Student: What stands out on this target is an arginine in the middle of an exposed strand, with another arginine two places to either side. The target is the MaoC/PaaZ C-terminal domain-containing protein from an unclassified Aeromicrobium, and the binder is a 74-residue minibinder. Here are the sequences.
Target: MPDLDGTWSWMPDAGDPRRYAEISHDASGIHLDDELARREGLPGVILHGMHVFGQVVSILDRESGGAPLSRVRVRFAGVAVPEATIDVTCADGGAGVTFTAQQRERQVLRAGWATFDDGRPEDA
Starting binder: MSKKLKKLIKKLKKYLKGVKVSFFGDYIEILLKYGDNPPIEDMDIIIIVRNNKKGIEEAEEALEEVLEELEEEQ

Backbone model:
Amino acid sequence: MPDLDGTWSWMPDAGDPRRYAEISHDASGIHLDDELARREGLPGVILHGMHVFGQVVSILDRESGGAPLSRVRVRFAGVAVPEATIDVTCADGGAGVTFTAQQRERQVLRAGWATFDDGRPEDA
Amino acid sequence: MSKKLKKLIKKLKKYLKGVKVSFFGDYIEILLKYGDNPPIEDMDIIIIVRNNKKGIEEAEEALEEVLEELEEEQ
């Protein structure tokens, strides 16, 4: 199992929700319209949860030293906004890696768990 | 998808708002929906495994763990 003990950060761009909406075909107003999002009780447009999760998976894959992901499990804990740093914290969990994600004082992802293959290819 | 995985999903739907299975690339994504978004606690769970025999067995094991936890909590 790779040792992924550490913290990694990125700042989502203001245009990320619109770009992701186009790719994902999820053009819900909470991702595109600040006024609508605020009416729904949100801080403004929010990132798609799957976009945040995808960035975390990319970090896990990049930092694994080439070991392919075998299983990932996580809970969505809160929303994330553009133009503020998201921090992903990973720790060695023995048989896998634990992880969380936070933006400012808000937890975005919690109870993350990832395992990696031993590098053995699977037969078709 | 395996018969065992389908059976586990059916059982989970008794406790959860929904279960969504998606296939893309070499992976299977399973989204377990606990309630309306965003909930304060126990938000949706995502499980991703490889779309092969080992991955399907791992998904079955993960779903069995979730189901057992839900049944114990009633």
């Amino acid at each position: 199992m790779p040792d992924l003990d550490g913290t990694w950060s990125w700042m989502p761009d203001a245009g990320d929700p619109r770009r992701y909406a186009e790719i994902s075909h999820d053009a819900s107003g909470i991702h595109l319209d600040d006024e609508l999002a605020r009416r729904e009780g949100l801080p403004g447009v929010i990132l798609h949860g799957m976009h945040v999760f995808g960035q975390v998976v990319s970090i896990l894959d990049r930092e694994s030293g080439g070991a392919p992901l075998s299983r990932v499990r996580v809970r969505f804990a809160g929303v994330a906004v553009p133009e503020a740093t998201i921090d992903v914290t990973c720790a060695d969990g023995g048989a896998g890696v634990t992880f969380t994600a936070q933006q400012r004082e808000r937890q975005v992802l919690r109870a993350g768990w990832a395992t990696f293959d031993d590098g053995r290819p699977e037969d078709a | 998808m395996s018969k065992k995985l389908k059976k586990l999903i059916k059982k989970l739907k008794k406790y959860l708002k929904g279960v969504k299975v998606s296939f893309f690339g070499d992976y299977i994504e399973i989204l377990l929906k606990y309630g309306d978004n965003p909930p304060i606690e126990d938000m949706d769970i995502i499980i991703i495994v490889r779309n092969n025999k080992k991955g399907i067995e791992e998904a079955e094991e993960a779903l069995e763990e979730v189901l057992e936890e839900l049944e114990e909590e009633q």
Where does the binder sit?

Tutor: That central arginine is the target's Arg73, between Arg71 and Arg75. The binder's third strand, roughly Asp42 to Ile48, runs alongside this stretch. Nearby, the target's Met50, Phe53 and Phe76 form a greasy patch. At the edges, the binder's Asp42 pairs with the target's Arg110, and its Arg50 pairs with the target's Asp117. All of this is modelled: the structures and the changes in binding are computed, and nothing here has been measured.

Student: Start with Y27W, on the binder's second strand. Is this variant predicted to bind the target more tightly than the working design does?

Tutor: No, less tightly, according to the prediction. Tyr27 only grazes the target's Leu69, and with tryptophan the model settles on no dependable placement. The contacts therefore don't explain the drop. The working design keeps Tyr27.

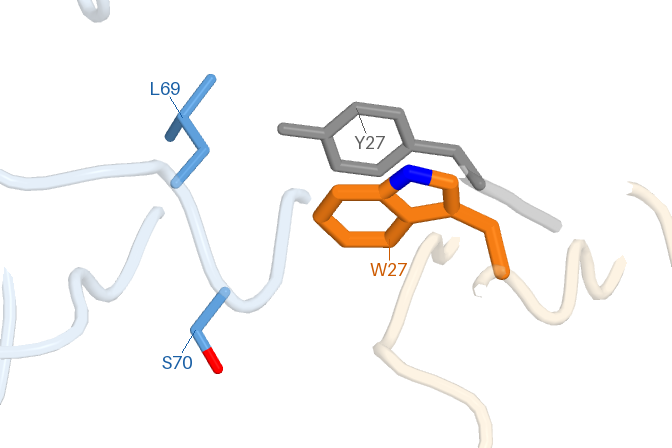
Y27W on the binder, near the target's Leu69 and Ser70, with the old side chain in gray, the new one in orange and the target's residues in blue. Dashes in these pictures mark polar contacts in a single prediction; the description keeps to bonds found in a majority of the models.

Student: Next is I45L, in the middle of the third strand. True or false: relative to the working design, this swap is predicted to favor binding.

Tutor: True, and by a large predicted margin. Ile45 rests against the target's Arg75 alone, while Leu45 lies along Arg73, Val74 and Arg75. The binder's Met43 also gains a backbone hydrogen bond to Arg75. The two side chains are equal in size, so leucine's different shape probably allows the broader contact. I45L joins the working design.

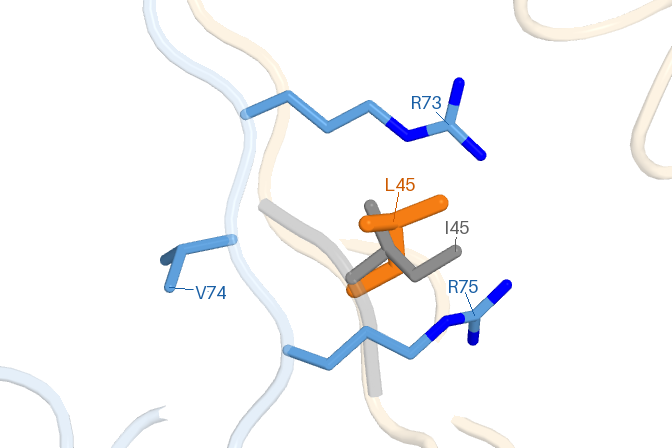
I45L on the binder, beside the target's Arg73, Val74 and Arg75.

Student: One residue along, I46Y is paired with N52H in the loop after the strand. Is the variant predicted to be better, worse or the same for binding the target?

Tutor: Worse, and by a lot in the predictions. Tyr46 keeps Ile46's contacts with the target's Met50, Phe53 and Phe76, and adds Gly49. His52 loses the light touch Asn52 had on Glu122. Elsewhere, the binder's Arg50 loses its salt bridge with the target's Asp117, which may outweigh the extra contact. The swaps came together, so neither can be blamed alone, and both are dropped.

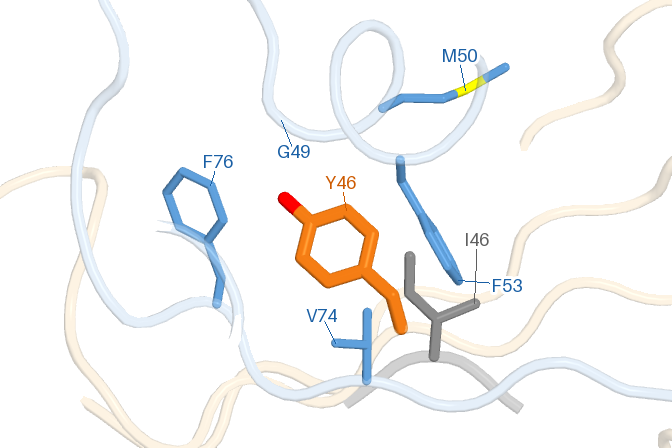
I46Y on the binder, with the target's Gly49, Met50, Phe53, Val74 and Phe76.

Student: Now E29D, on the second strand. Does the prediction have it binding more tightly than the working design?

Tutor: No, less tightly, by prediction. Glu29 lightly touches the target's Met50 and Phe53, and Asp29 holds no lasting contact. The charge is the same, so the shorter side chain probably just falls short. Glu29 stays.

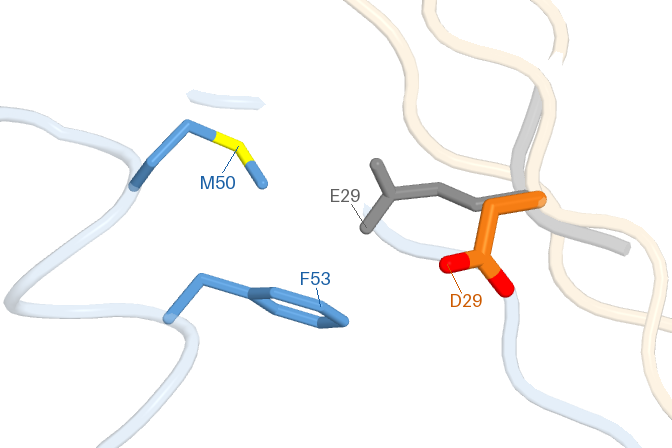
E29D on the binder, near the target's Met50 and Phe53.

Student: F24N on the first strand comes with V49T, just past the end of the third. True or false: together they are predicted to favor binding.

Tutor: True; the predicted gain is plain. The contacts don't say why, though. Residue 24 has no steady contact with the target before or after, and residue 49 brushes the target's Ser70 and Arg71 either way. The credit can't be divided between the swaps, and both are carried forward.

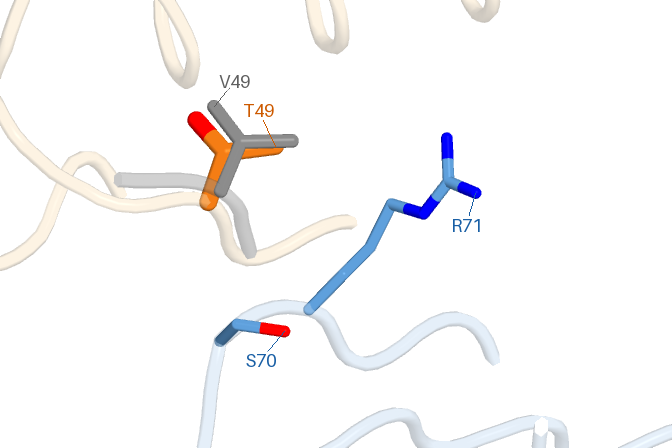
V49T on the binder, near the target's Ser70 and Arg71.

Student: L45D puts an acid among the arginines, and R50I comes with it. Is this variant predicted to be better, worse or the same?

Tutor: Worse, the model predicts. Asp45 does form salt bridges with the target's Arg73 and Arg75, but it gives up Leu45's packing on Arg73 and Val74. Ile50 loses Arg50's salt bridge with Asp117 and its hydrogen bond to the backbone of Leu69. The binder also shifts on the target. The new charge pairs seem not to repay those combined losses, and the working design is unchanged.

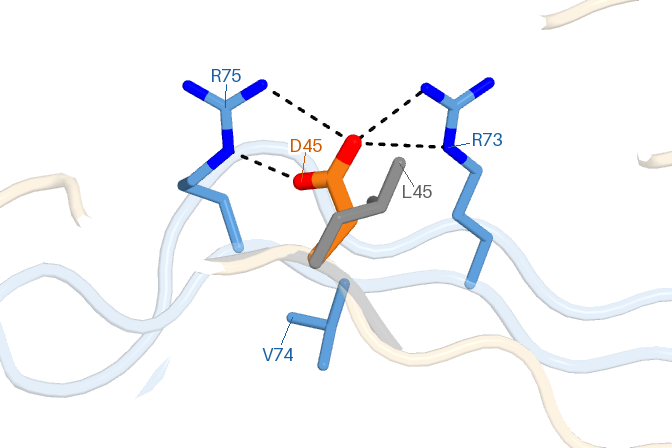
L45D on the binder, beside the target's Arg73, Val74 and Arg75.

Student: Then take position 50 alone, with R50K, which keeps the positive charge. Is it predicted to bind more tightly than the working design?

Tutor: No, far less tightly, by prediction. Lys50 still pairs backbone to backbone with the target's Ser70, but loses both the salt bridge with Asp117 and the hydrogen bond to Leu69's backbone. Charge alone seems not to be enough; arginine's larger head group, which can make more hydrogen bonds, probably matters. Arg50 stays.

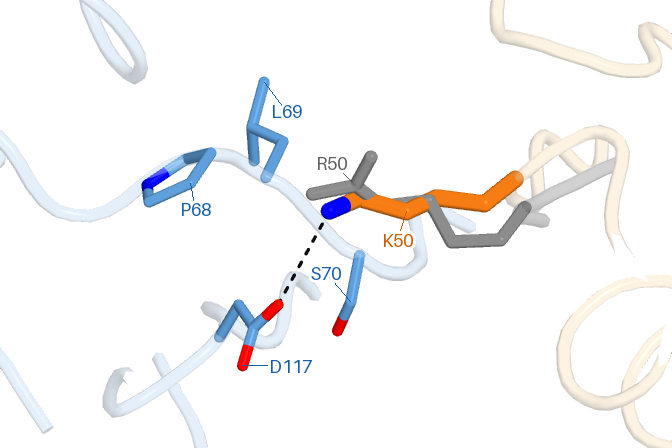
R50K on the binder, with the target's Pro68, Leu69, Ser70 and Asp117.

Student: R50M is joined by I40N, in the loop before the third strand. True or false: this pair is predicted to favor binding.

Tutor: False; it is predicted to disfavor binding strongly. Asn40 trades Ile40's contacts with the target's Gly49, Met50 and Phe76 for one with Leu42. Met50 on the binder loses the same two bonds that lysine lost, and the whole pose shifts. An uncharged side chain can't replace the salt bridge, but how much of the harm comes from I40N is unclear. Neither swap is kept.

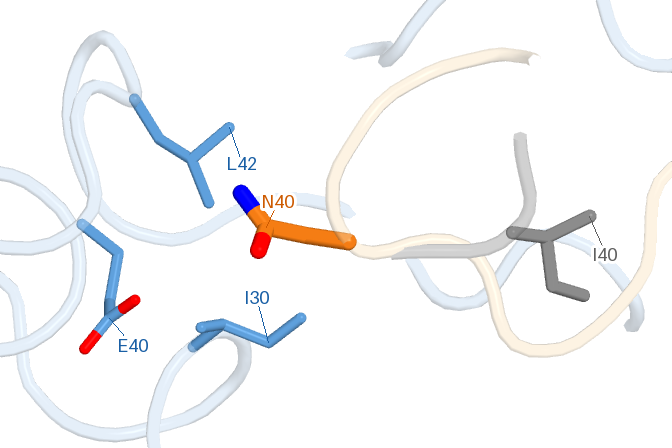
I40N on the binder, with the old binder laid onto the new pose and the target's Ile30, Glu40 and Leu42 drawn.

Student: D44E lengthens an acid on the third strand. Is the variant predicted to be better, worse or the same?

Tutor: Better, in the predictions, and plainly so. Asp44 meets the target's Phe76 only through its backbone. Glu44 forms a salt bridge with Arg73 and packs on both Arg73 and Arg75, probably because its side chain is longer. The pose shifts too: the binder's Asp42 moves from Arg110 to a salt bridge with Arg75, and Leu45 now packs on Met50. D44E joins the working design.

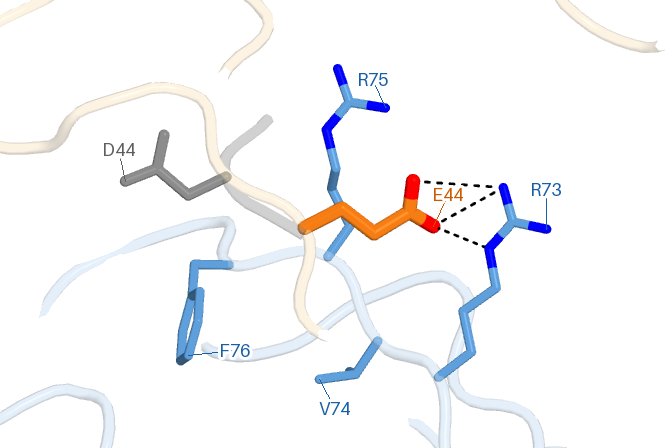
D44E on the binder, with the target's Arg73, Val74, Arg75 and Phe76.

Student: Y34F removes a hydroxyl on the second strand. Does the model expect tighter binding than the working design?

Tutor: No, just as tight, by prediction. Phe34 packs on the target's Arg75 as Tyr34 does, so the hydroxyl probably adds little here. Glu44 changes its contacts slightly, gaining a salt bridge with Arg75. With no predicted gain, Tyr34 stays.

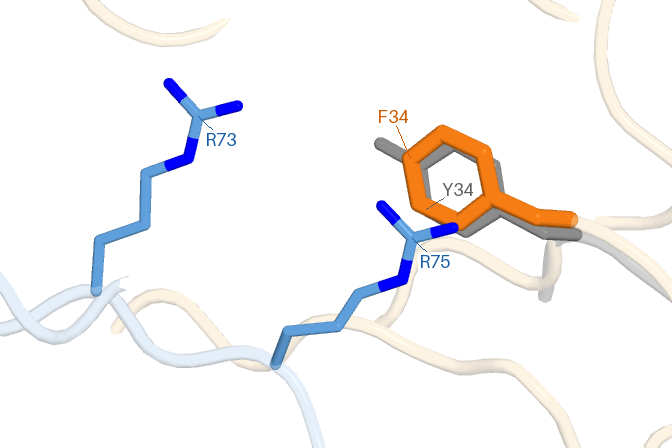
Y34F on the binder, beside the target's Arg73 and Arg75.

Student: E44F, with N52R in the nearby loop. True or false: the pair is predicted to favor binding.

Tutor: False; binding is predicted to be much weaker. Phe44 finds the greasy patch of Met50, Phe53 and Phe76, but the salt bridge with Arg73 is gone. Leu45 also loses Phe76, and Ile46 loses Arg71 and Arg73. The new greasy contact seems not to make up for this. Residue 52 has no steady contact either way, and the working design stands.

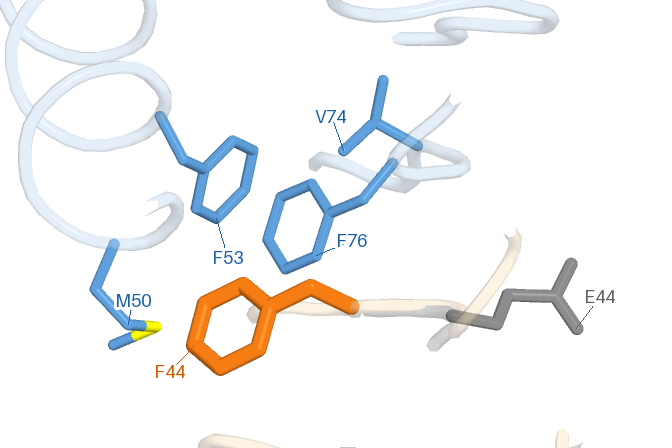
E44F on the binder, with the old binder laid onto the new pose and the target's Met50, Phe53, Val74 and Phe76 drawn.

Student: If a longer acid is possible at 44, what about D42E at the start of the same strand? Is it predicted to be better, worse or the same?

Tutor: Worse, by a large predicted margin. Asp42's salt bridge with the target's Arg75 disappears, and Glu42 merely grazes Phe76. As the pose shifts, Glu44 also loses its hold on Arg73 and Arg75. The charge is unchanged, so the added length is the likely problem. Asp42 stays.

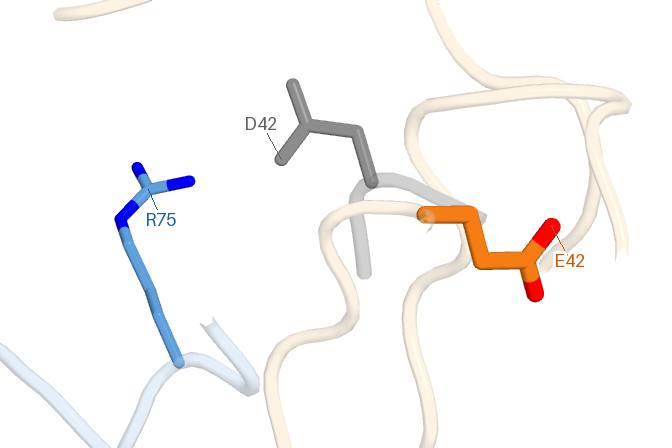
D42E on the binder, near the target's Arg75.

Student: Back in the loop, I40E swaps a greasy residue for an acid. Is it predicted to bind more tightly than the working design?

Tutor: No, less tightly, the prediction says. Ile40 packs on the target's Gly78, and Glu40 has no steady contact. The pose shifts, and the salt bridges from Asp42 to Arg75 and from Glu44 to Arg73 are lost. Tyr27 and Tyr34 gain hydrogen bonds, apparently too little to compensate. Ile40 stays.

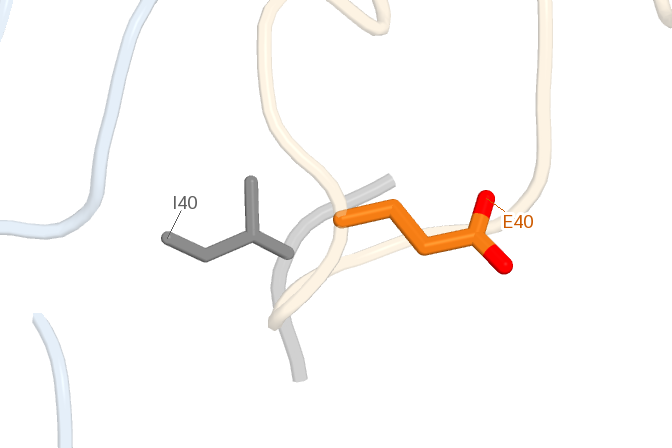
I40E on the binder, with the old binder laid onto the new pose and no target residue close enough to be drawn.

Student: D42E returns, this time with E44S. True or false: the combination is predicted to favor binding.

Tutor: False; it is predicted to disfavor binding by a wide margin. Glu42 again only skims the target, and Ser44 contacts Phe76 instead of the arginines. Both salt bridges from this end of the strand are gone, a likely reason for the drop. D42E is costly by itself, so serine's own share is unknown. Neither swap is kept.

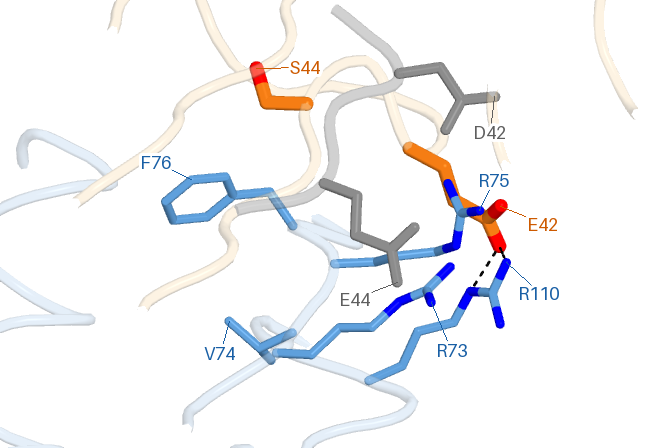
E44S and D42E on the binder, with the target's Arg73, Val74, Arg75, Phe76 and Arg110.

Student: E44I is joined by E65K, on the binder's second helix. Is the variant predicted to be better, worse or the same?

Tutor: Worse, and far worse by prediction. Ile44 still packs on the target's Arg73 and Arg75, but without a salt bridge. Lys65 loses Glu65's salt bridge with Arg71, and the helix's Glu61 and Glu69 lose theirs with Arg71 and Arg73. Removing negative charge opposite the arginines probably hurts, though the two swaps can't be separated. Both glutamates stay.

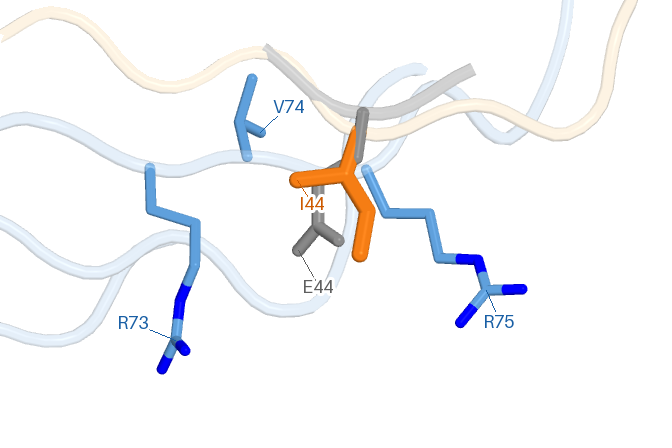
E44I on the binder, beside the target's Arg73, Val74 and Arg75.

Student: E44L tests a greasy residue there by itself. Is it predicted to bind more tightly than the working design?

Tutor: No, far less tightly, by prediction. Leu44 packs on Arg75 but loses the salt bridge with Arg73, and Glu61 and Glu65 lose theirs with Arg71. With no second swap involved, the predicted cost belongs to this one. Greasy contact seems a poor substitute for charge here. Glu44 stays.

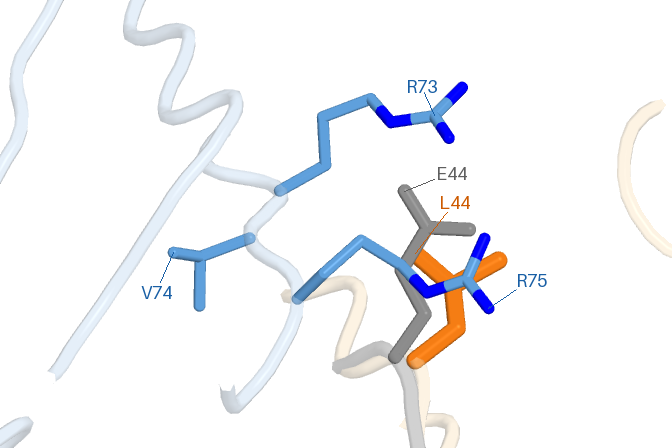
E44L on the binder, beside the target's Arg73, Val74 and Arg75.

Student: E44K reverses the charge, and T49I comes with it. True or false: the pair is predicted to favor binding.

Tutor: False; the predicted loss is large. Lys44 contacts Phe76 rather than the arginines, which would be expected to repel it. Thr49, which in the working design hydrogen-bonds to the backbone of the target's Leu69 and Ser70, becomes an isoleucine that packs on Arg71 instead. The pose shifts, and the blame can't be divided. The working design is unchanged.

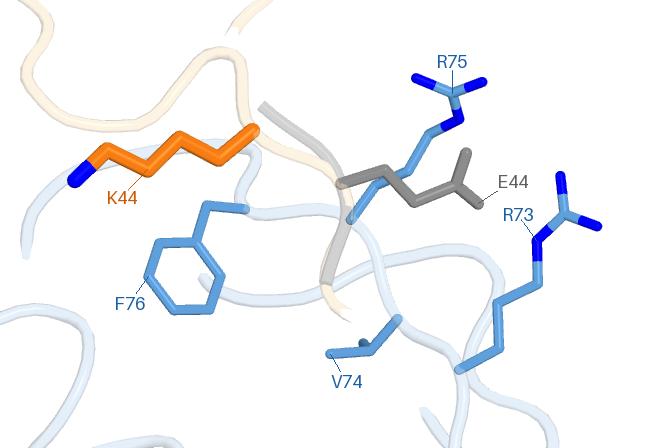
E44K on the binder, with the target's Arg73, Val74, Arg75 and Phe76.

Student: I40T puts a smaller, more polar residue in the loop. Is it predicted to be better, worse or the same?

Tutor: Worse, by a large predicted margin. Thr40 slips off Gly78 and only skims Ala77. As with I40E, the pose shifts and the salt bridges from Asp42 and Glu44 are lost. Threonine probably offers too little greasy surface to hold the loop in place. Ile40 stays.

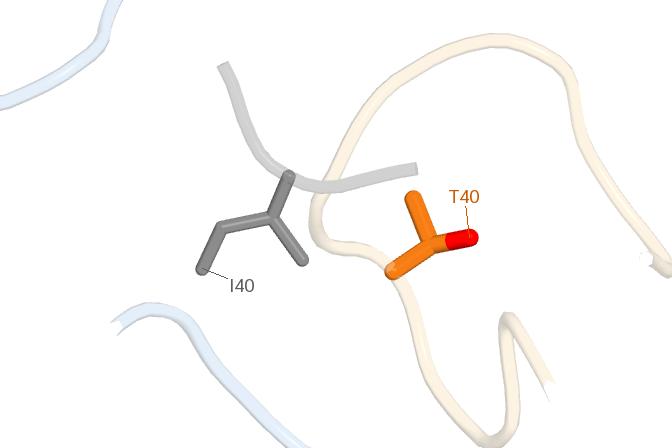
I40T on the binder, with the old binder laid onto the new pose and no target residue close enough to be drawn.

Student: Which design comes out best overall?

Tutor: The one carrying F24N, I45L, V49T and D44E. It is predicted to bind far better than the starting design, though whether it really binds is unknown.
Best design: MSKKLKKLIKKLKKYLKGVKVSFNGDYIEILLKYGDNPPIEDMELIIITRNNKKGIEEAEEALEEVLEELEEEQ

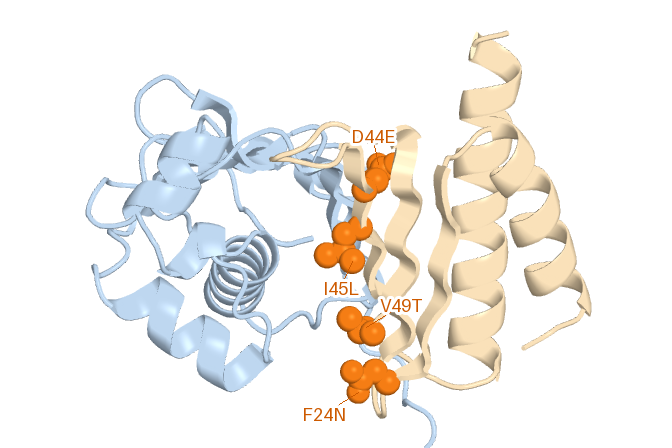
The whole final complex, with the target in pale blue, the binder in pale orange and the side chains that differ from the start as orange spheres.

Student: So what does this target want from a binder?

Tutor: Above all, the predictions favor acids facing its arginines, each of the right length. Position 44 wants glutamate, which reaches Arg73; leucine alone is predicted to be costly, and phenylalanine, isoleucine, serine and lysine all fare badly in company with other swaps. Position 42 wants the shorter aspartate, for Arg75. Glutamates at 61, 65 and 69 on the helix add salt bridges with Arg71 and Arg73, though only 65 was changed, and never alone.

Position 45 favors leucine, which in the final pose packs on Met50, Phe53 and Phe76; aspartate does worse there, but only alongside R50I. Position 40 favors a greasy isoleucine over glutamate or threonine. Position 50 wants arginine, paired with Asp117, and even lysine is a poor stand-in. Threonine at 49 looks useful, but it was never tested alone. At 34 an aromatic ring against Arg75 is enough, with or without the hydroxyl.

What to avoid is trading the charges at 42 and 44 for greasy contact, or assuming that two acids are interchangeable.